Mutating a Minibinder Against a DNA Repair Methyltransferase

A proline, flanked by an isoleucine and a tyrosine, sits in a surface loop of methylated-DNA--[protein]-cysteine S-methyltransferase from Alphaproteobacteria. This loop and its lysine-rich surroundings are the target site for a helical minibinder of 93 residues. All structures and binding outcomes here are predicted by computation, not measured.

The target sequence is: MYNYNEITFKTSLGNIQLASKNKEIVSIQFTTKNLKQSNLALLNKAKKQIEEYILGQRKLFDIKINPEGTEFQKTVWKKLYTIPYGKTVSYLKLANSLNTSPRAIGNACGKNPLLIVIPCHRVLSIKKELTGFSALGGIITKKKLLKIENIKI

The starting binder is: LEDFFNSLVDQLWDATLDPKANLVDFENFVHDLRAKLWDRIEKEAEEEYSDFSEKDLDKKISQVQDYYFDRFAEEHEEAKAIFLENKRKLANQ

The two are predicted to dock like this:
Amino acid sequence: MYNYNEITFKTSLGNIQLASKNKEIVSIQFTTKNLKQSNLALLNKAKKQIEEYILGQRKLFDIKINPEGTEFQKTVWKKLYTIPYGKTVSYLKLANSLNTSPRAIGNACGKNPLLIVIPCHRVLSIKKELTGFSALGGIITKKKLLKIENIKI
Amino acid sequence: LEDFFNSLVDQLWDATLDPKANLVDFENFVHDLRAKLWDRIEKEAEEEYSDFSEKDLDKKISQVQDYYFDRFAEEHEEAKAIFLENKRKLANQ
């Protein structure tokens, strides 16, 4: 039996929904859904850390995550997780690192279930063009995340 | 690179002793160490393997990153536990 819980809270980037299963965060998404509270300490801890990040106060997250997906997707997301705050890599560099194509990298980035925390916004084209961000708000949201991290495009 | 990594680990453990730092301060410092490691790995690989193709260089950098970041993550988990224990001890004085 799954112990699924969620919280939806307002931020300067829009509403964010977090979901947990079995004491791990499994989803972070932008949403237009109504606000929703939770008494679950895990969700409120994650909410606080995301708020701190958006305010420029936090550079490293301390939450347990469990992104669900194919083995290839998880390999890509694990590699994304190593990209430090304020750094970027190209789709081509990641593709070379994982012996795959830039298009396959882009598809896996688009399926990222844990926005912000798994930093797909830190992946750019070689020309540093804003492409391939499929979250609500799209490229505008990606630009805002990069601005929080002081990354110039 | 191994000596540089060991110096970062030393700095990590020294940070567990800072009585003025809160957990966010500690984690942001850990991030600073991770960023230094990231930059040094790229710099040393580009210098040492300058005759590699771009694809082979990217593969090599990725292998070195996996090796050192996995090791650093283990040190981080241990150091964080000690940092929190030290804060608990200070609160009980």

The binder's second helix runs along the target's loops at Gln57 to Asp62 and Ile83 to Lys87. Its third helix meets the target's helical residues Lys79, Lys93, Asn96 and Ser97. Each mutant is compared with the parent sequence, meaning the best design so far.

The outcome of mutating tryptophan 38 to threonine is a large predicted loss of binding. The parent's indole ring lies against the target's Ile83, Pro84, Lys87 and Val89, whereas the mutant yields no reliable complex. Threonine is probably too small to cover this largely nonpolar patch.

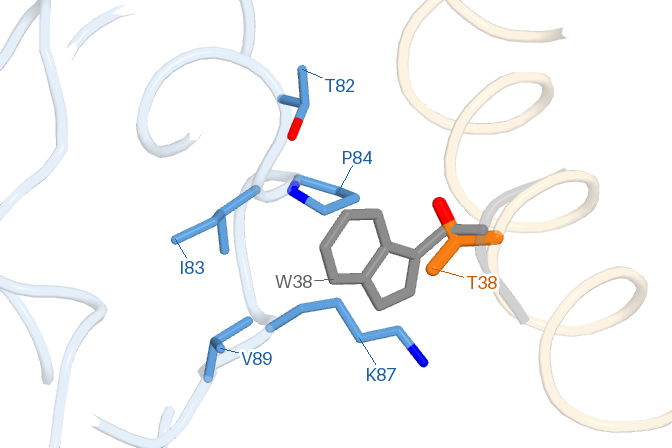
Tryptophan 38 to threonine beside target Thr82, Ile83, Pro84, Lys87 and Val89, with the old side chain gray, the new one orange and target residues blue. These views use one predicted model apiece and draw its polar contacts as dashes; the text follows the consensus of the predictions, so the two can differ.

With glutamate 27 changed to leucine, predicted affinity falls sharply. The glutamate lies near the target's Asp62, so removing its charge might seem helpful, yet the mutant cannot be placed with confidence. The contacts do not explain this result.

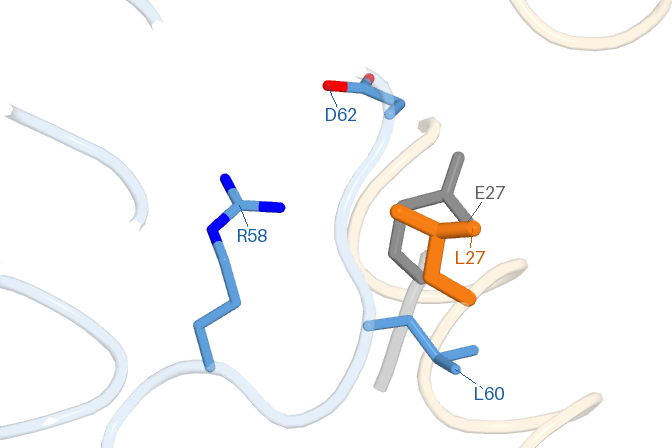
Glutamate 27 to leucine, with target Arg58, Leu60 and Asp62.

If aspartate 32 is changed to glutamine, the prediction is severe impairment. The aspartate only grazes the target's Lys59, but without it no dependable binding mode emerges. Its negative charge may attract the lysine even without close contact.

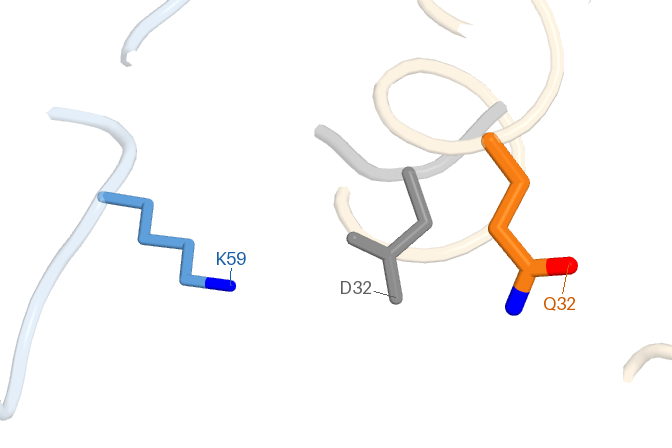
Aspartate 32 to glutamine, overlaid on the parent's pose, with target Lys59.

The glutamate 27 to arginine mutant is expected to bind much more weakly than the parent. Arginine could in principle pair with the target's Asp62, but no convincing complex forms. Since leucine also fares badly, the acid itself may matter beside a loop carrying the target's Arg58 and Lys59.

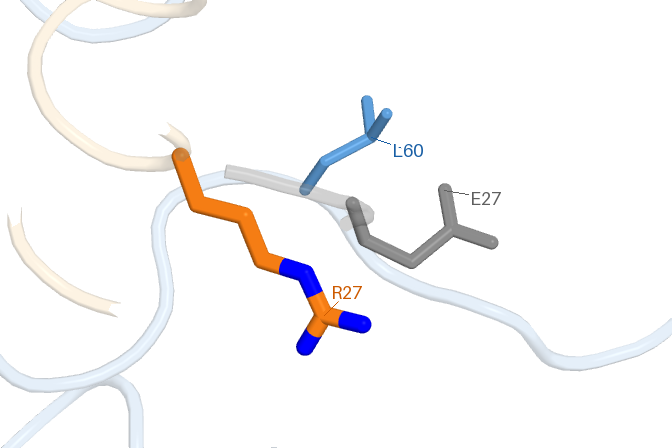
Glutamate 27 to arginine, overlaid on the parent's pose, with target Leu60.

The alanine 35 to asparagine mutant is modelled to bind less tightly than the parent. Alanine just reaches the target's Pro84 and Lys87. Asparagine rests against Lys87, but binder Asn28 loses its hydrogen bond to the backbone of target Lys59. The larger side chain may nudge the helix out of position.

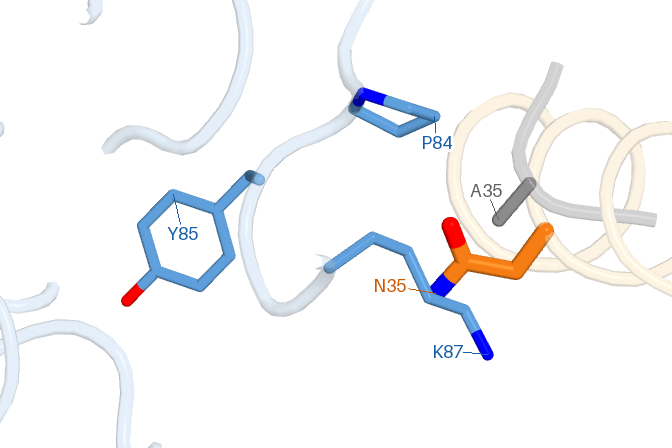
Alanine 35 to asparagine, with target Pro84, Tyr85 and Lys87.

Changing glutamine 65 to leucine brings a large loss of predicted binding. The glutamine amide accepts a hydrogen bond from the target's Lys79, which leucine cannot do. Losing that bond may be why the mutant has no well-defined position on the target.

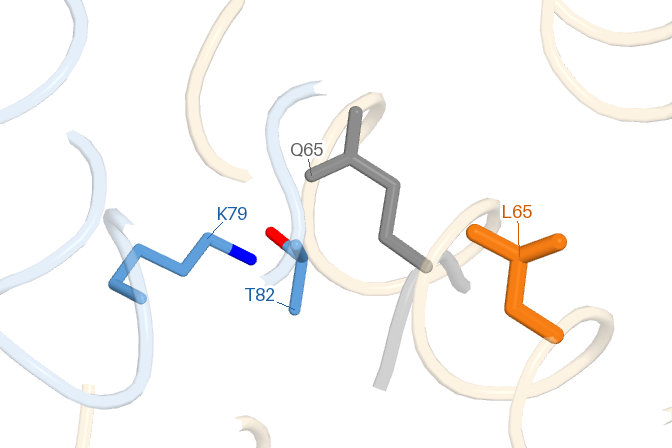
Glutamine 65 to leucine, overlaid on the parent's pose, with target Lys79 and Thr82.

For tryptophan 38 to methionine, computed affinity decreases steeply. Methionine is long and hydrophobic, yet like threonine it gives no trustworthy complex. The patch around target Pro84 seems to need a broad, rigid ring, which a flexible chain cannot imitate.

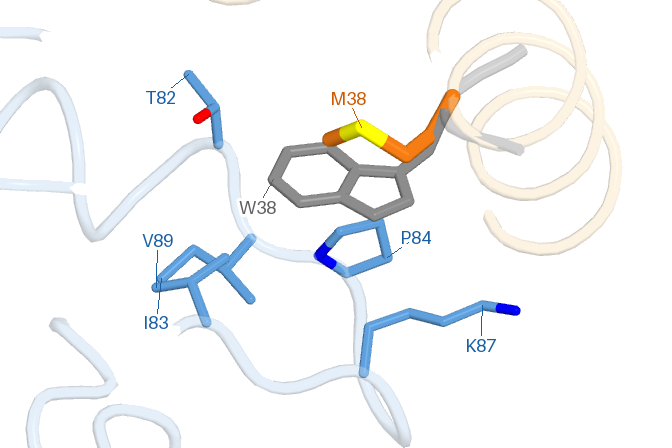
Tryptophan 38 to methionine, overlaid on the parent's pose, with target Thr82, Ile83, Pro84, Lys87 and Val89.

If phenylalanine 69 becomes histidine, binding is predicted to suffer. Histidine sits more closely against the target's Thr82, and binder His31 gains contact with target Leu60, but binder Asp58 loses its salt bridge to target Lys93. That loss may outweigh the added packing. The parent is still the starting design.

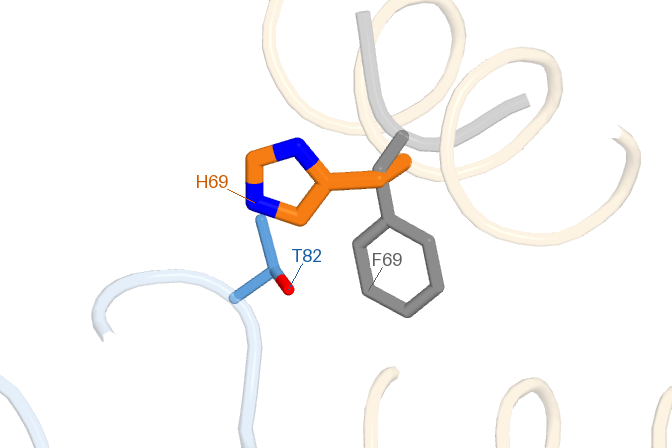
Phenylalanine 69 to histidine, with target Thr82.

The serine 62 to glycine mutant is expected to bind more strongly than the parent. It gives up a side-chain hydrogen bond to the target's Lys79 and contact with Ser97, keeping only its backbone bond to Lys79. Elsewhere, binder Arg34 gains a hydrogen bond to the backbone of target Tyr81, binder Phe69 settles against target Thr82, and binder Glu27 touches target Asp62. Glycine usually destabilizes helices, but here its small size may let the binder sit closer. This mutant becomes the parent sequence.

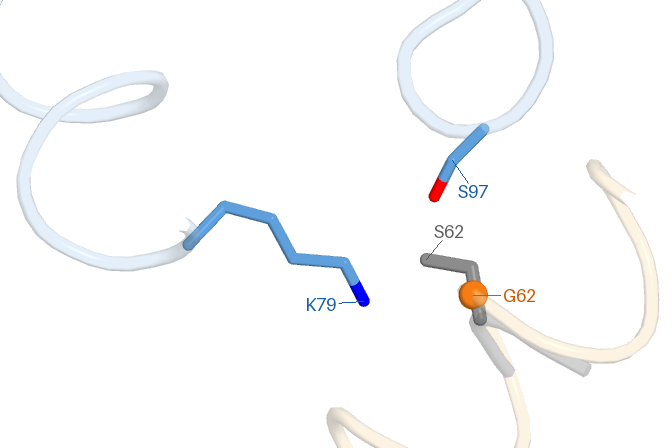
Serine 62 to glycine, with target Lys79 and Ser97.

The aspartate 58 to leucine mutant binds far less tightly in the prediction. The binder's aspartate lies against the target's Lys93 and Asn96, forming a salt bridge with the first and a hydrogen bond with the second. Leucine has a similar branched shape but can make neither bond, which probably explains why its placement is uncertain.

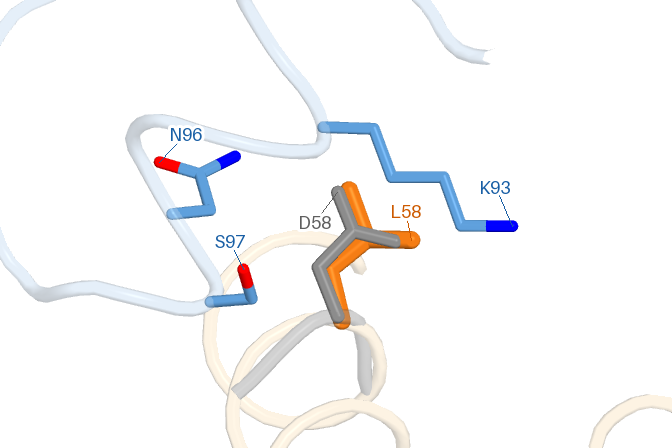
Aspartate 58 to leucine, with target Lys93, Asn96 and Ser97.

The outcome of valine 24 to leucine is a predicted gain in binding. Valine only brushes the target's Glu52, Gln57 and Arg58, while leucine lies against Arg58. Contact with the hydrocarbon stem of the arginine may help, although this is a small change on which to rest an explanation. Leu24 joins Gly62 in the parent sequence.

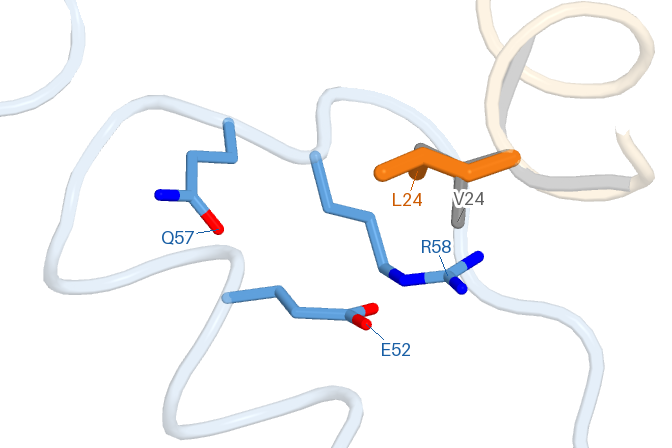
Valine 24 to leucine, with target Glu52, Gln57 and Arg58.

When glutamate 27 to leucine is made in this parent, predicted affinity drops sharply. Leucine contacts the target's Leu60 and Asp62, but the whole binder shifts. Despite new contacts, including a salt bridge from binder Glu54 to target Lys79, binder Asn28 and Arg34 lose their bonds to the backbone of target Lys59 and Tyr81, respectively. The acid may help hold the helix in register.

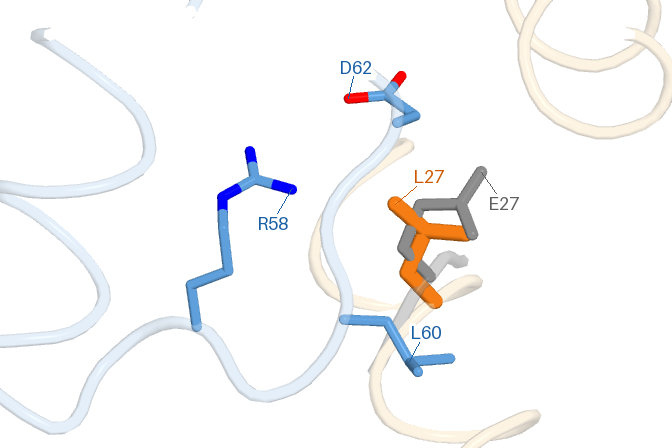
Glutamate 27 to leucine, with target Arg58, Leu60 and Asp62.

If histidine 31 is changed to glutamate, the prediction is an improvement. Glutamate keeps the histidine's contacts with the target's Lys59, Pro84 and Tyr85, adds Leu60, and makes a hydrogen bond to the Tyr85 backbone. Binder Asp32 now forms a salt bridge with target Lys59, although a few contacts lapse, including binder Trp38 with target Val89. A carboxylate plausibly suits a spot offering both a backbone amide and a nearby positive charge. Glu31 is carried forward.

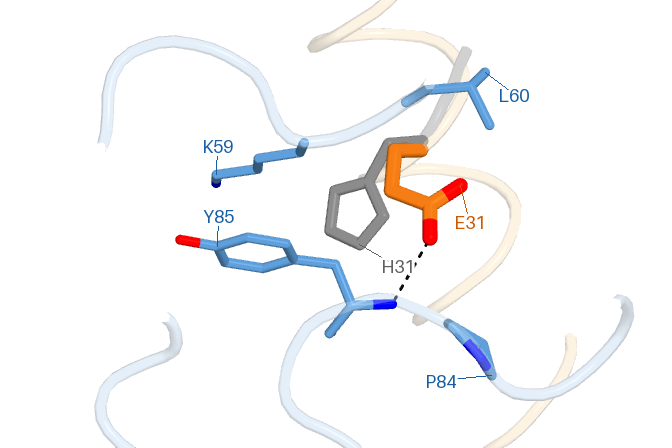
Histidine 31 to glutamate, with target Lys59, Leu60, Pro84 and Tyr85.

The glutamate 27 to aspartate mutant is expected to bind on par with the parent. It trades contact with the target's Leu60 for a salt bridge to Arg58, while remaining near Asp62. Together with leucine and arginine, this suggests that negative charge matters more here than length. The parent keeps glutamate.

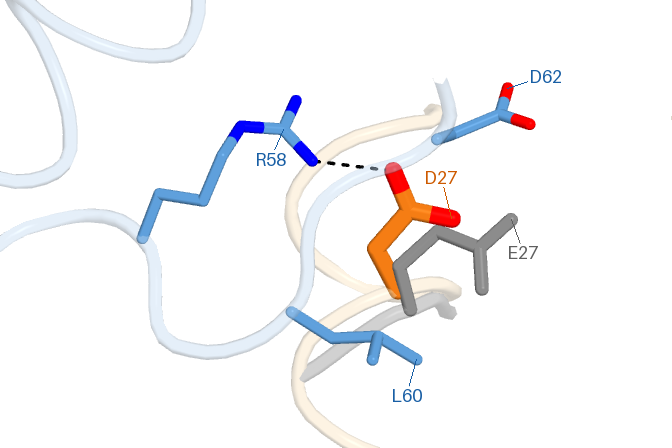
Glutamate 27 to aspartate, with target Arg58, Leu60 and Asp62.

The asparagine 28 to tyrosine mutant is computed to bind far less tightly. Asparagine forms hydrogen bonds to the target backbone at both Gln57 and Lys59. Tyrosine still touches and bonds to Lys59, but both backbone bonds disappear. A compact amide apparently fits the edge of this loop as a bulky ring cannot.

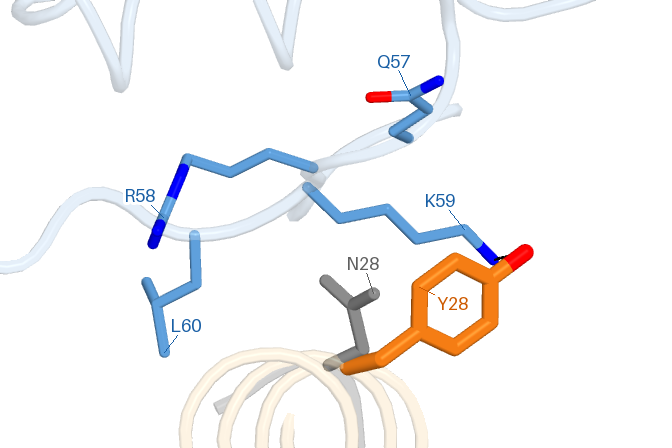
Asparagine 28 to tyrosine, with target Gln57, Arg58, Lys59 and Leu60.

Mutating glutamate 31 to tyrosine results in a predicted loss of binding. Tyrosine retains the bond to the backbone of target Tyr85 but loses contact with Pro84, and the salt bridge between binder Asp32 and target Lys59 breaks. The surrounding contacts largely return to those seen with histidine, suggesting that glutamate's charge or slimmer shape matters beyond the hydrogen bond alone.

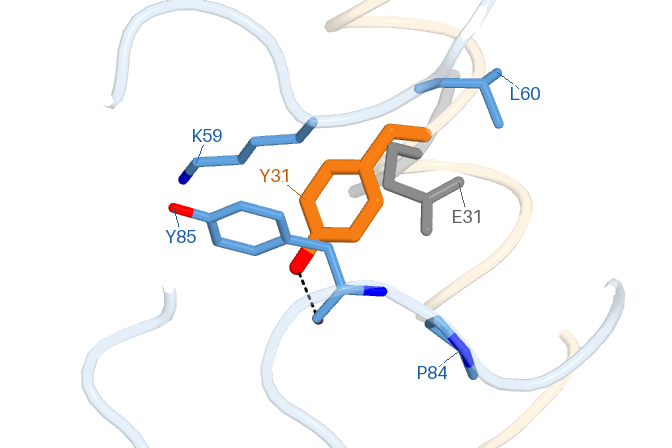
Glutamate 31 to tyrosine, with target Lys59, Leu60, Pro84 and Tyr85.

With leucine 24 changed back to valine, predicted affinity is maintained. In this parent, valine also reaches the target's Arg58, so leucine's earlier advantage may depend on the rest of the interface. Leucine is retained.

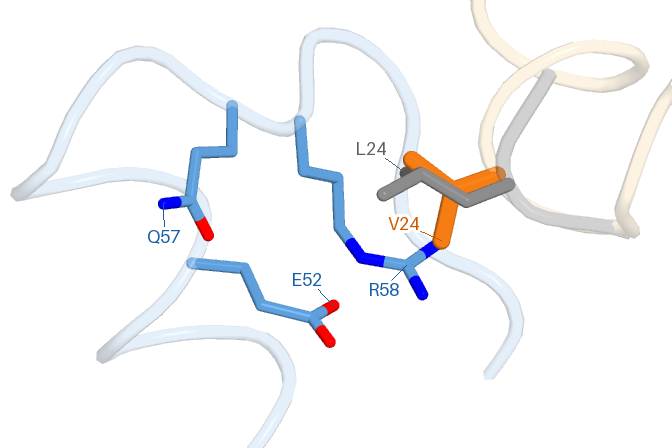
Leucine 24 to valine, with target Glu52, Gln57 and Arg58.

If lysine 55 is changed to tyrosine, no real change in binding is predicted. Both side chains rest on the target's Asn96, and tyrosine adds a hydrogen bond to Asn99. Such a bond at the rim of an interface may be worth little more than the bonds to water it replaces. Lysine stays.

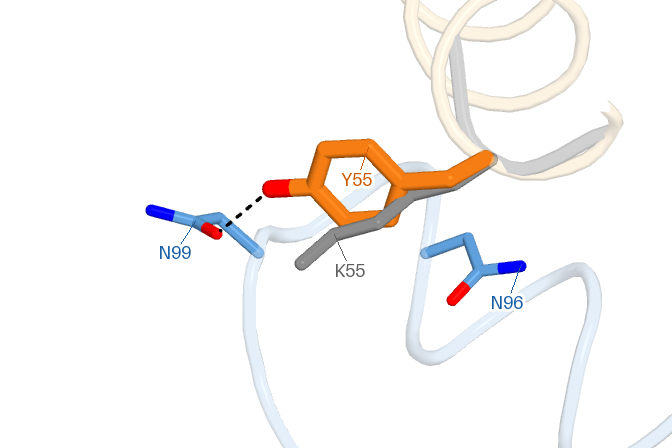
Lysine 55 to tyrosine, with target Asn96 and Asn99.

The best design overall carries three mutations: serine 62 to glycine, valine 24 to leucine and histidine 31 to glutamate. It is predicted to bind far better than the starting binder, and its interface is modelled with confidence.

The final sequence is: LEDFFNSLVDQLWDATLDPKANLLDFENFVEDLRAKLWDRIEKEAEEEYSDFSEKDLDKKIGQVQDYYFDRFAEEHEEAKAIFLENKRKLANQ

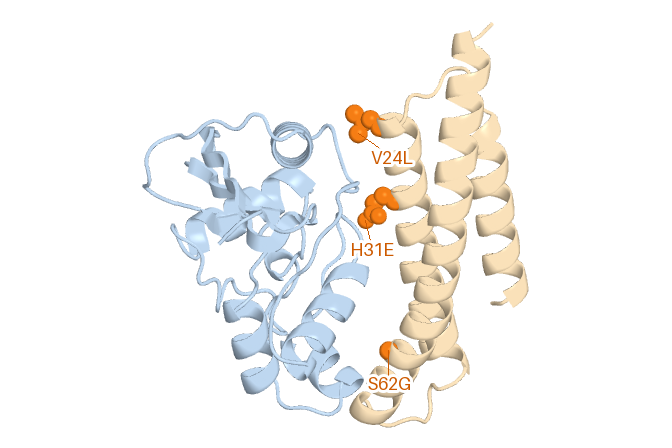
The whole final complex, with the target pale blue, the binder pale orange and the side chains that differ from the start as orange spheres.

For this target, the predictions favor a large aromatic anchor surrounded by acids and amides. Binder Trp38 covers the patch at target Ile83 and Pro84. Along the target's Gln57 to Asp62 loop, the binder does best with an acid of either length at 27, asparagine at 28 for the backbone bonds, aspartate at 32 for Lys59, and glutamate at 31, which also reaches the Tyr85 backbone. On the third helix, binder Asp58 engages target Lys93 and Asn96, and binder Gln65 engages target Lys79. Salt bridges from binder Asp39, Glu42, Asp66 and Lys80 persist in the final model, but their value is untested.

The predictions also favor small residues where the binder appears to approach closely, with alanine at 35 and glycine at 62, and prefer phenylalanine to histidine at 69. Binder positions 24 and 55 allow some latitude. The changes to avoid are shrinking the tryptophan, removing the acids at 27, 32 or 58, placing leucine at 65, and introducing tyrosine at 28 or 31.